The target is a nucleotidyl transferase of the AbiEii/AbiGii toxin family, from an unclassified Rhizobium.

Target sequence, possibly a single domain: MDGQDMAGPGGLSGGWQDLFLKANDILGRAGFQDRWSFGGGTALMLQIGHRESHDIDVFLPDPQLLAYLDPGKGNIGLVQGLAAYHGDGVRFLKLSFGAAGEIDFIACPDLTSTPNRKLEVLGLSTRVETIGEILAKKVYFRGASLLPRDMFDIAAAWRADRRQVLLALRSFPDEVRRAERAVLSASPEFLHGVFADLAVKPAFEDMRPAAVDLCLEALRAAAQ

Starting design, a 91-residue minibinder: MLEKLTSQEEEDILWILAFFQDINPKRSKKAYKSLTPEKKEVIERFGKRLGFTIDDIFSDENFEKFFEEVIELYFERGGDSEALSYIIAFK

Predicted structure:
Amino acid sequence: MDGQDMAGPGGLSGGWQDLFLKANDILGRAGFQDRWSFGGGTALMLQIGHRESHDIDVFLPDPQLLAYLDPGKGNIGLVQGLAAYHGDGVRFLKLSFGAAGEIDFIACPDLTSTPNRKLEVLGLSTRVETIGEILAKKVYFRGASLLPRDMFDIAAAWRADRRQVLLALRSFPDEVRRAERAVLSASPEFLHGVFADLAVKPAFEDMRPAAVDLCLEALRAAAQ
Amino acid sequence: MLEKLTSQEEEDILWILAFFQDINPKRSKKAYKSLTPEKKEVIERFGKRLGFTIDDIFSDENFEKFFEEVIELYFERGGDSEALSYIIAFK
């Protein structure tokens, strides 16, 4: 892993970057400067470099924090560009910015012994979830509802850092087996279509045809 | 208040939301055509229930609206919010 902030000066387009800065600003207005972590597909992209991702997933340790982030409750003031928002008041708040993407706030406990580390993201010291934690959350909470995008992510991570994937997933053998079943039961045509549409980085183009097999290899290794 | 979803209906709705979460409007009709007849029927049935034809569902105008109405139906009928959050907000 190169460890660099891929979004530094001269980096990628402003898609996920603008959303990340907006999420950081929202969290700062709510007073949560150090009570959240950056996870999900975009945090994974920054560490592996396998595919483009632009939505921002923020994990919070305490579900009570969600109320302070709700745009309808006035604690954070005007959220510029907000098109819609949804939340259940206890586990998640999703902010939609139309074509610009989404910011998701999720109340969720850490699953691994090394859940995050401090990294520079756009010059900001940020708790970024580790590769293992990101994958553990995808497998543990989705299980049988594992998304094709998650399958690609597991495959890419397995190739990039097999040990971290194994260590993170082997603690959840039942959920890993449910995830394996989701992979095996999905229509191959459906999976092919989704993988063809992913904006895969050049170094990972060979992953499109290999993703299912590598994902199964990872899940089977972790289930032992 | 309202009649609760059956276990099958909960499973079907969560599957719809996963399907819509992982595709975009440009690819969604192609992805739909690749589904098994059983999965096509699930989308068609909930579309009809919520007042959408298939063409409506996969239009730029209604793609997100259908997604949101399925979420609202899930909540209104007592769906498990924990299970929903794992699909529509990242987990």
């Amino acid at each position: 892993m190169d460890g660099q902030d891929m979004a530094g000066p001269g980096g990628l387009s402003g898609g996920w970057q603008d959303l990340f800065l907006k999420a950081n600003d929202i969290l700062g207005r709510a007073g949560f400067q150090d009570r959240w972590s950056f996870g999900g597909g975009t945090a994974l992209m920054l560490q592996i470099g396998h595919r483009e991702s632009h939505d921002i997933d923020v994990f919070l340790p305490d579900p009570q924090l969600l109320a302070y982030l709700d745009p309808g409750k006035g604690n954070i003031g005007l959220v510029q560009g907000l098109a819609a928002y949804h939340g259940d008041g206890v586990r998640f708040l999703k902010l939609s910015f139309g074509a610009a993407g989404e910011i998701d706030f999720i109340a969720c406990p850490d699953l691994t012994s090394t859940p995050n580390r401090k990294l520079e993201v756009l010059g900001l010291s940020t708790r970024v979830e580790t590769i293992g934690e990101i994958l553990a959350k995808k497998v543990y909470f989705r299980g049988a509802s594992l998304l094709p995008r998650d399958m690609f992510d597991i495959a890419a991570a397995w190739r990039a850092d097999r040990r971290q994937v194994l260590l993170a997933l082997r603690s959840f053998p039942d959920e890993v087996r449910r995830a394996e079943r989701a992979v095996l039961s999905a229509s191959p045509e459906f999976l092919h279509g989704v993988f063809a549409d992913l904006a895969v980085k050049p170094a990972f183009e060979d992953m499109r045809p290999a993703a299912v097999d590598l994902c199964l290899e990872a899940l089977r290794a972790a289930a032992q | 208040m309202l009649e609760k979803l059956t276990s099958q209906e909960e499973e079907d709705i969560l599957w719809i939301l996963a399907f819509f979460q992982d595709i975009n409007p440009k690819r969604s009709k192609k992805a739909y055509k690749s589904l098994t007849p059983e999965k096509k029927e699930v989308i068609e049935r909930f579309g009809k229930r919520l007042g959408f034809t298939i063409d409506d569902i996969f239009s730029d105008e209604n793609f997100e609206k259908f997604f949101e109405e399925v979420i609202e139906l899930y909540f209104e009928r007592g769906g498990d919010s924990e299970a929903l959050s794992y699909i529509i907000a990242f987990k």

The site on the target has two parts. In one, strands bearing Phe59, Phe92, Ile106 and the acidic Asp55, Glu102 and Asp104 meet the helix bearing Phe141. The other is a helical surface around Phe190 and Asp197. All structures here, and every gain, loss or lack of change, are computed estimates rather than measurements. Each trial mutates the working design, meaning the best binder so far, and is compared with it.

Q: What do E82L, in the binder's sixth helix, and F90Y, in its tail, do in trial 1?

A: The modelled interface improves, and both mutations are kept. Leu82 gives up glutamate's salt bridge to target Arg91, but still lies against it and also reaches Phe141, a suitable nonpolar partner. Tyr90 retains phenylalanine's contacts, adds target Asp57 and Ile106, and hydrogen-bonds to the Ile134 backbone, while its own backbone bonds to Arg142. Neither mutation can be credited alone.

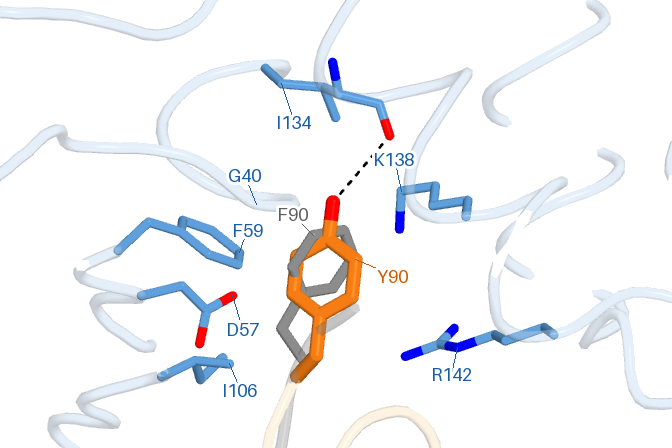
F90Y, with the old side chain gray, the new one orange, and target residues including Phe59 and Ile134 blue. Throughout, dashed lines are the polar contacts of just the one model drawn; the text follows the consensus of the predictions, so the two can differ.

Q: How does I88R, in the sixth helix, fare in trial 2?

A: The modelled interface deteriorates sharply. Ile88 rests against target Phe92 and makes a backbone hydrogen bond to Lys94. With arginine, the binder cannot be placed reliably, so a poor match between its positive charge and those neighbours is only a plausible explanation.

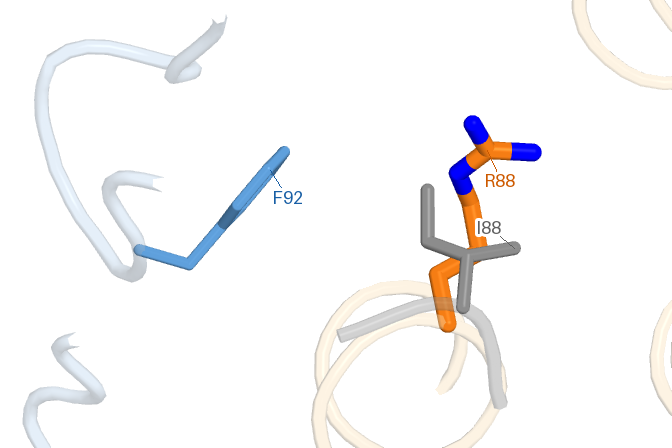
I88R beside target Phe92.

Q: Trial 3 puts A31Y in the second helix. What follows?

A: The modelled interface improves greatly, and Tyr31 joins the working design. Alanine only grazes target Phe190, whereas tyrosine covers Phe190, Val194 and Asp197 and hydrogen-bonds to the aspartate. A ring with a polar tip seems well suited to this mixed surface. Elsewhere, binder Glu11, Trp15 and Lys30 gain contacts, while Asp22 and Ile23 lose some.

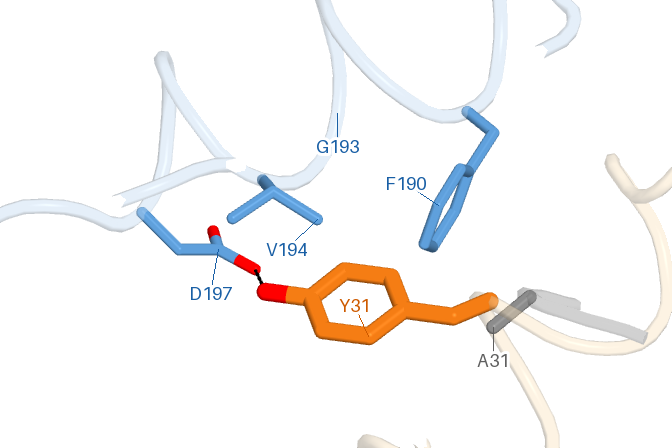
A31Y with target Phe190, Val194 and Asp197.

Q: What comes of pairing S34H in the second helix with I88A in trial 4?

A: The pair makes the modelled interface deteriorate and is dropped. His34 preserves serine's contacts with target Ser187, Glu189 and Phe190. Ala88 keeps its backbone bond to target Lys94 but no longer reaches Phe92. That lost nonpolar contact is the likelier cause, although it is not isolated.

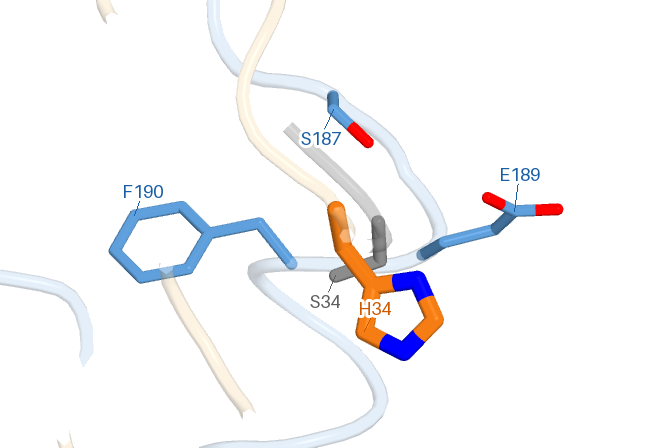
S34H with target Ser187, Glu189 and Phe190.

Q: Trial 5 combines F19Y in the first helix with K91R at the binder's end. What is the effect?

A: The modelled interface deteriorates severely. Either ring at position 19 lies on target Phe190. Arg91, however, loses lysine's salt bridges to target Asp55 and Glu102 and its backbone bond to Asp57, and sits near the positive Arg149 as well as Lys94. Preserving charge may not preserve fit, though F19Y and contacts lost by binder Glu11, Trp15 and Lys30 could contribute.

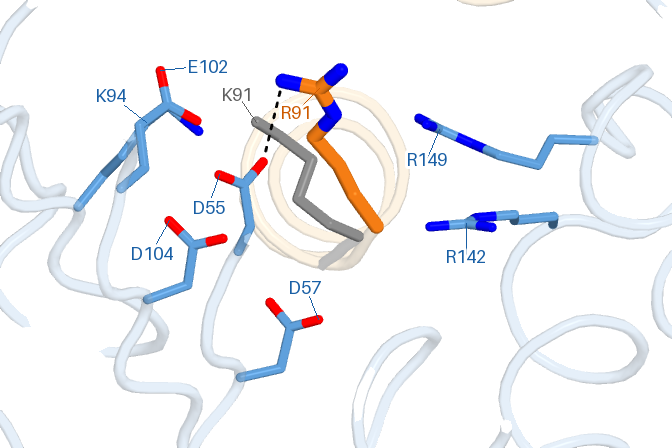
K91R among target Asp55, Lys94, Glu102 and Arg149.

Q: What about A18S, in the first helix, with K91L in trial 6?

A: Here the modelled interface deteriorates steeply. Ala18 sits against target Leu147, which the more polar serine only brushes. Uncharged Leu91 cannot form lysine's salt bridges, and neighbouring Tyr90 loses its contacts with target Ile106 and Ile134. Both replacements of Lys91 suggest that its salt bridges matter, but each comes with a second mutation.

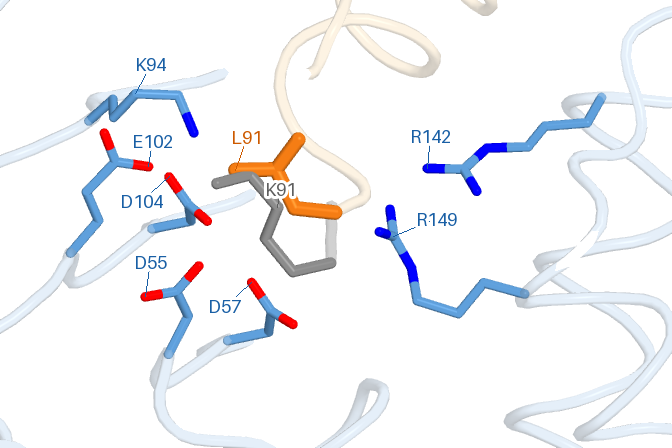
K91L with target Asp55, Glu102, Arg142 and Arg149.

Q: How does the design respond to A89H, in the sixth helix, in trial 7?

A: The modelled interface is essentially unchanged, so alanine stays. Ala89 touches target Phe92, Asp104 and Ile106; histidine touches Phe92 and Lys94 and hydrogen-bonds to Asp104. Binder Ser85 and Ile88 both lose contact with target Phe92, perhaps cancelling any benefit.

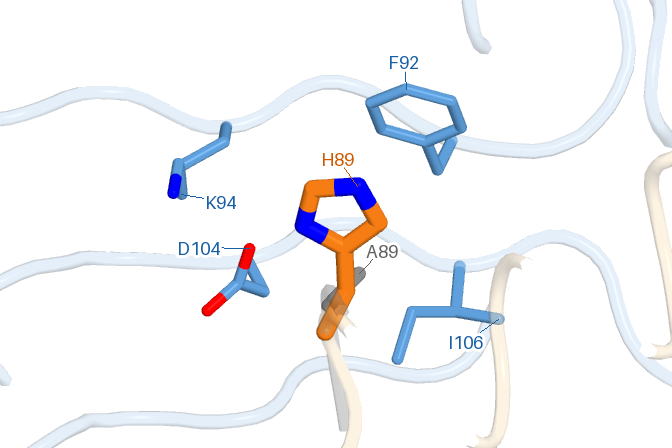
A89H with target Phe92, Lys94, Asp104 and Ile106.

Q: Trial 8 makes T36S in the loop after the second helix. What happens?

A: The modelled interface holds roughly steady, and threonine is retained. Lacking its methyl group, serine makes only faint contact with target Ser187, which suggests that this packing contributes little.

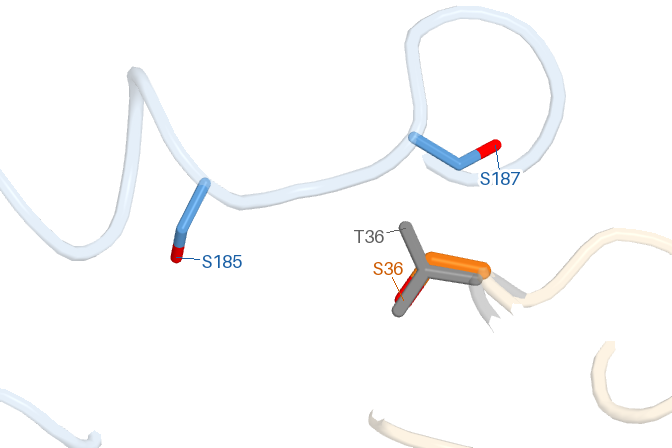
T36S near target Ser185 and Ser187.

Q: What does A89N do in trial 9?

A: It leaves the modelled interface about level and is not adopted. Asparagine keeps alanine's contacts with target Phe92 and Asp104, and exchanges packing against Ile106 for a hydrogen bond to Lys94, apparently an even trade.

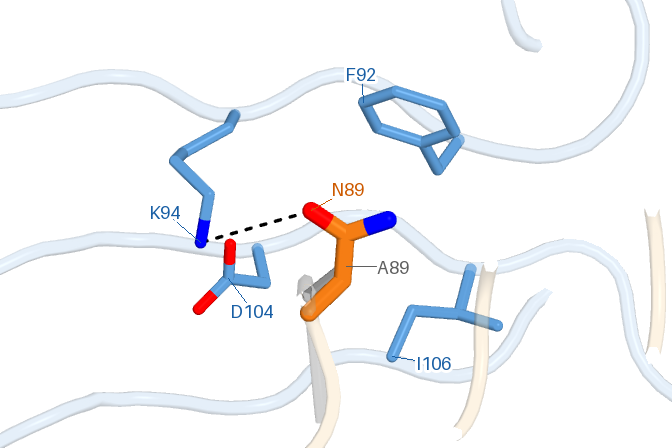
A89N with target Phe92, Lys94, Asp104 and Ile106.

Q: And A89K, in trial 10?

A: The modelled interface deteriorates. Lysine leaves alanine's nonpolar partners and forms salt bridges with target Asp55, Glu102 and Asp104. The binder shifts: its Asp80 and Ser81 gain contacts, but Ile88 comes off target Phe92, and Tyr90 off target Gly40 and Asp57. The new charge pairs seem not to repay the disturbed packing.

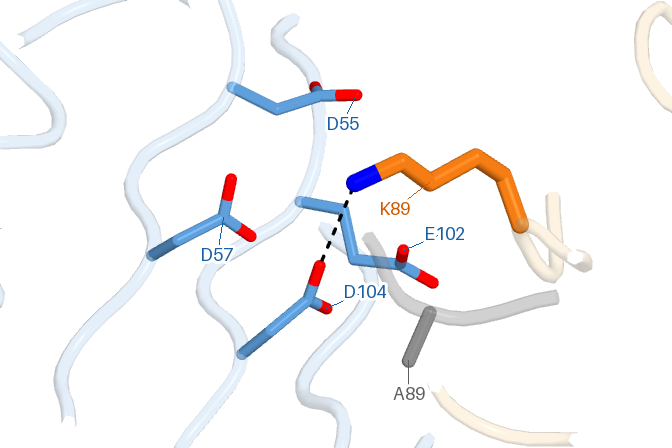
A89K, with the old binder laid onto the new pose, near target Asp55, Glu102 and Asp104.

Q: Trial 11 joins R27K in the second helix to L82Q. What results?

A: Little changes in the modelled interface, and neither mutation is kept. Arginine and lysine at position 27 both scarcely reach target Asp197. Gln82 stays against target Arg91 but loses Phe141, so leucine's contact with that ring appears dispensable.

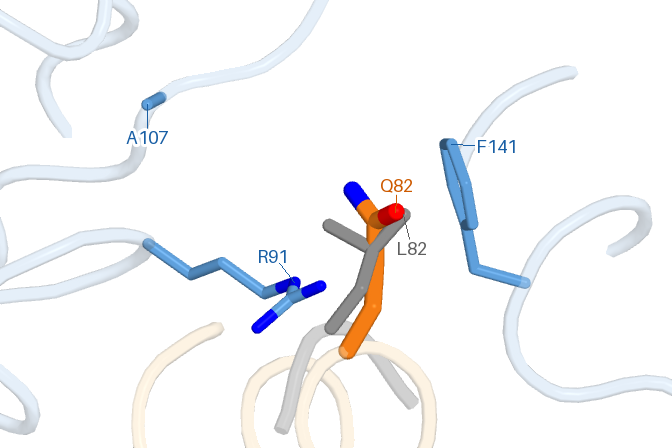
L82Q with target Arg91, Ala107 and Phe141.

Q: How do A18N and Y31D fare together in trial 12?

A: The modelled interface deteriorates drastically. No dependable binding arrangement emerges, so new contacts cannot be read. Aspartate removes the ring that covers target Phe190 and Val194 and would put negative charge near Asp197. This is a likely cause, though Asn18 may also suit target Leu147 less well than alanine does.

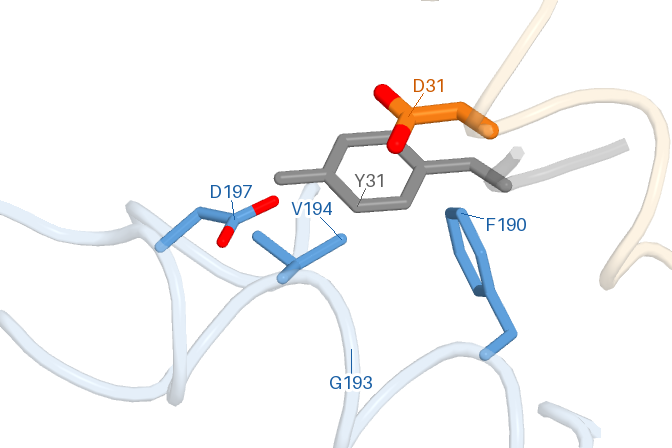
Y31D with target Phe190, Val194 and Asp197.

Q: What is the effect of Y86K, in the sixth helix, in trial 13?

A: With lysine, the modelled interface deteriorates. Tyr86 lies against target Ile106, Cys108 and Phe141 and bonds through its backbone to Arg142. Lys86 keeps only the Phe141 contact, and binder Glu11, Trp15 and Leu82 lose contacts too. A charged tip probably fits poorly in this largely nonpolar patch.

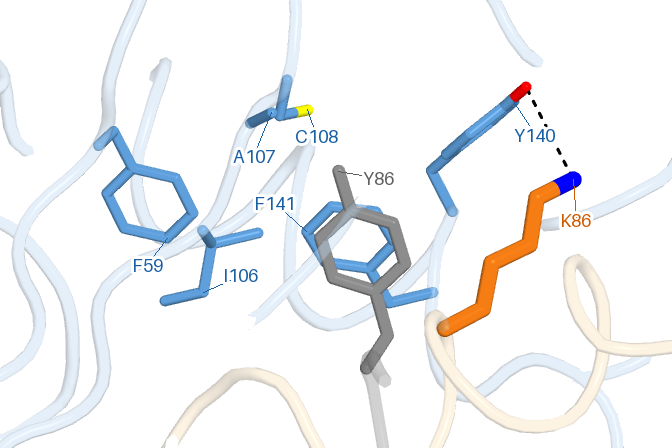
Y86K with target Ile106, Cys108 and Phe141.

Q: Trial 14 introduces Y90I in the tail. How does it compare?

A: The modelled interface stays much the same, and tyrosine remains. Isoleucine keeps only the packing against target Phe59 and the backbone bond to Arg142. Tyrosine's other contacts, including its hydrogen bond to target Ile134, therefore seem less important than they look.

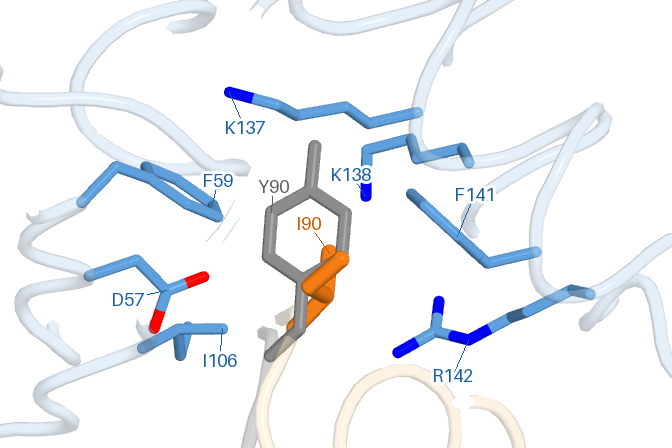
Y90I with target Phe59, Lys137 and Arg142.

Q: What does Y86M bring in trial 15?

A: The modelled interface improves, and Met86 enters the working design. Methionine preserves tyrosine's contacts and adds target Phe59 and Lys137. Flexible like lysine but uncharged, it may settle into this patch better than a rigid ring. Elsewhere, binder Gln21 gains a hydrogen bond to target Arg149 and binder Leu82 reaches target Cys108, while Tyr90 loses target Ile106.

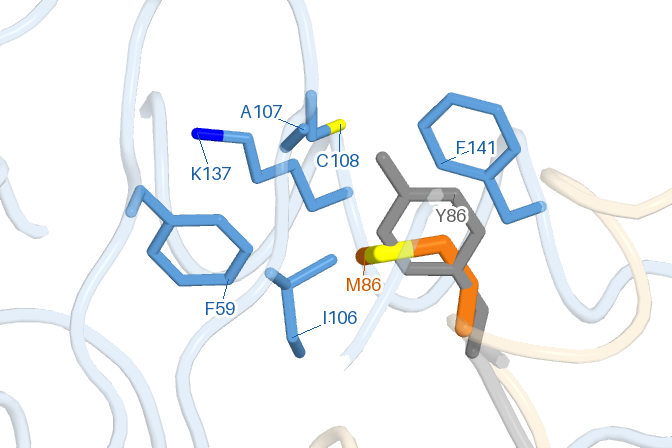
Y86M with target Phe59, Ile106, Lys137 and Phe141.

Q: Trial 16 combines M86Y with Y90N. What follows?

A: The modelled interface deteriorates, so both are discarded. Tyr86 lacks methionine's contact with target Lys137. Asn90 touches target Phe59 and Ile106 and keeps the backbone bond to Arg142, but loses tyrosine's wider reach. Undoing the previous gain could explain the result, leaving asparagine's share uncertain.

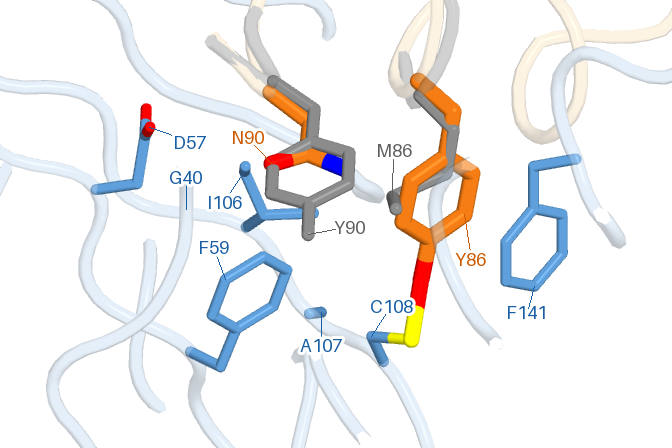
Y90N and M86Y with target Phe59, Ile106 and Phe141.

Q: What does E69A, in the fifth helix, do in trial 17?

A: The modelled interface is virtually unaffected, and the mutation is not kept. Neither side chain has a lasting contact with the target, which fits a neutral result.

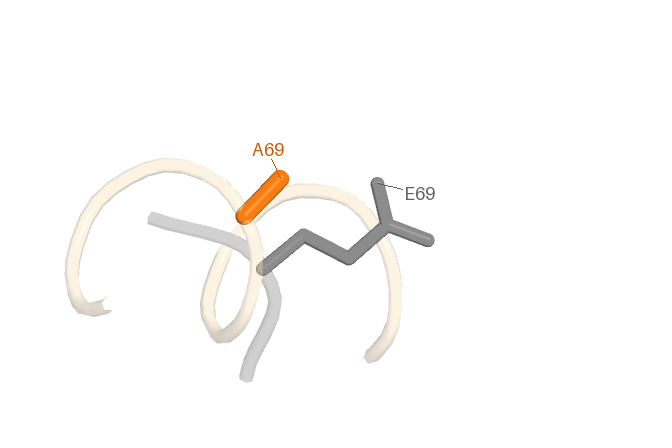
E69A, with no target residue close enough to draw.

Q: How do S34I and A89H fare in trial 18?

A: The modelled interface comes out about even, and the working design stands. Ile34 makes the same contacts as serine. His89 gains a hydrogen bond to target Lys94 but loses Ile106, and binder Ser85 and Ile88 again come off target Phe92, possibly offsetting the new bond.

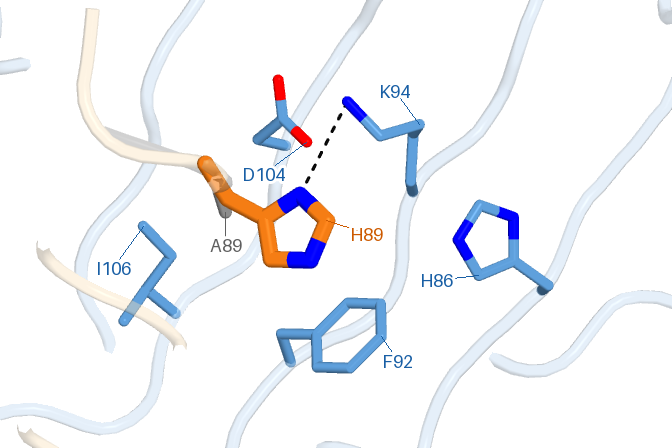
A89H with target Phe92, Lys94 and Ile106.

The best design overall is that of trial 15, carrying A31Y, E82L, Y86M and F90Y. Its modelled interface improves greatly on the start and is predicted with confidence.

Final sequence: MLEKLTSQEEEDILWILAFFQDINPKRSKKYYKSLTPEKKEVIERFGKRLGFTIDDIFSDENFEKFFEEVIELYFERGGDSLALSMIIAYK

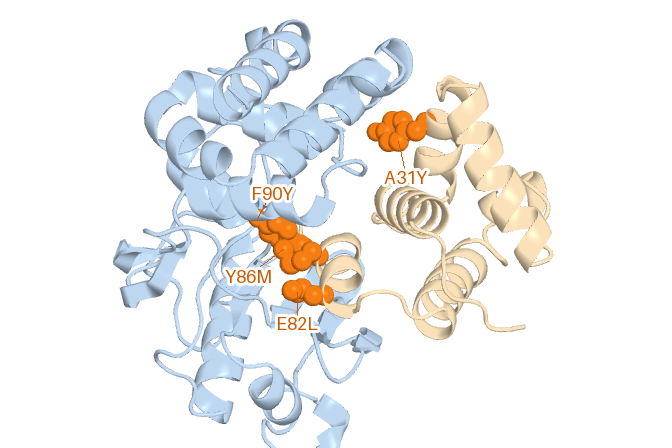
The whole final complex, with the target pale blue, the binder pale orange and side chains that differ from the start as orange spheres.

On the target's helical surface, the predictions favor tyrosine at binder position 31, covering target Phe190 and Val194 and bonding to Asp197. Across the strands, they favor a flexible nonpolar side chain at binder position 86, Ile88 against target Phe92, and probably Lys91 paired with target Asp55 and Glu102. Binder position 90 accepts tyrosine or isoleucine against target Phe59, position 89 accepts alanine, histidine or asparagine, and position 82 appears to take leucine or glutamine.

The predictions argue against lysine at binder positions 86 and 89 and arginine at 88. From paired mutations, and so less certainly, they also discourage aspartate at 31, shortening Ile88 and replacing Lys91. Extra hydrogen bonds or salt bridges bring no predicted gain when they cost the binder its packing around target Phe92.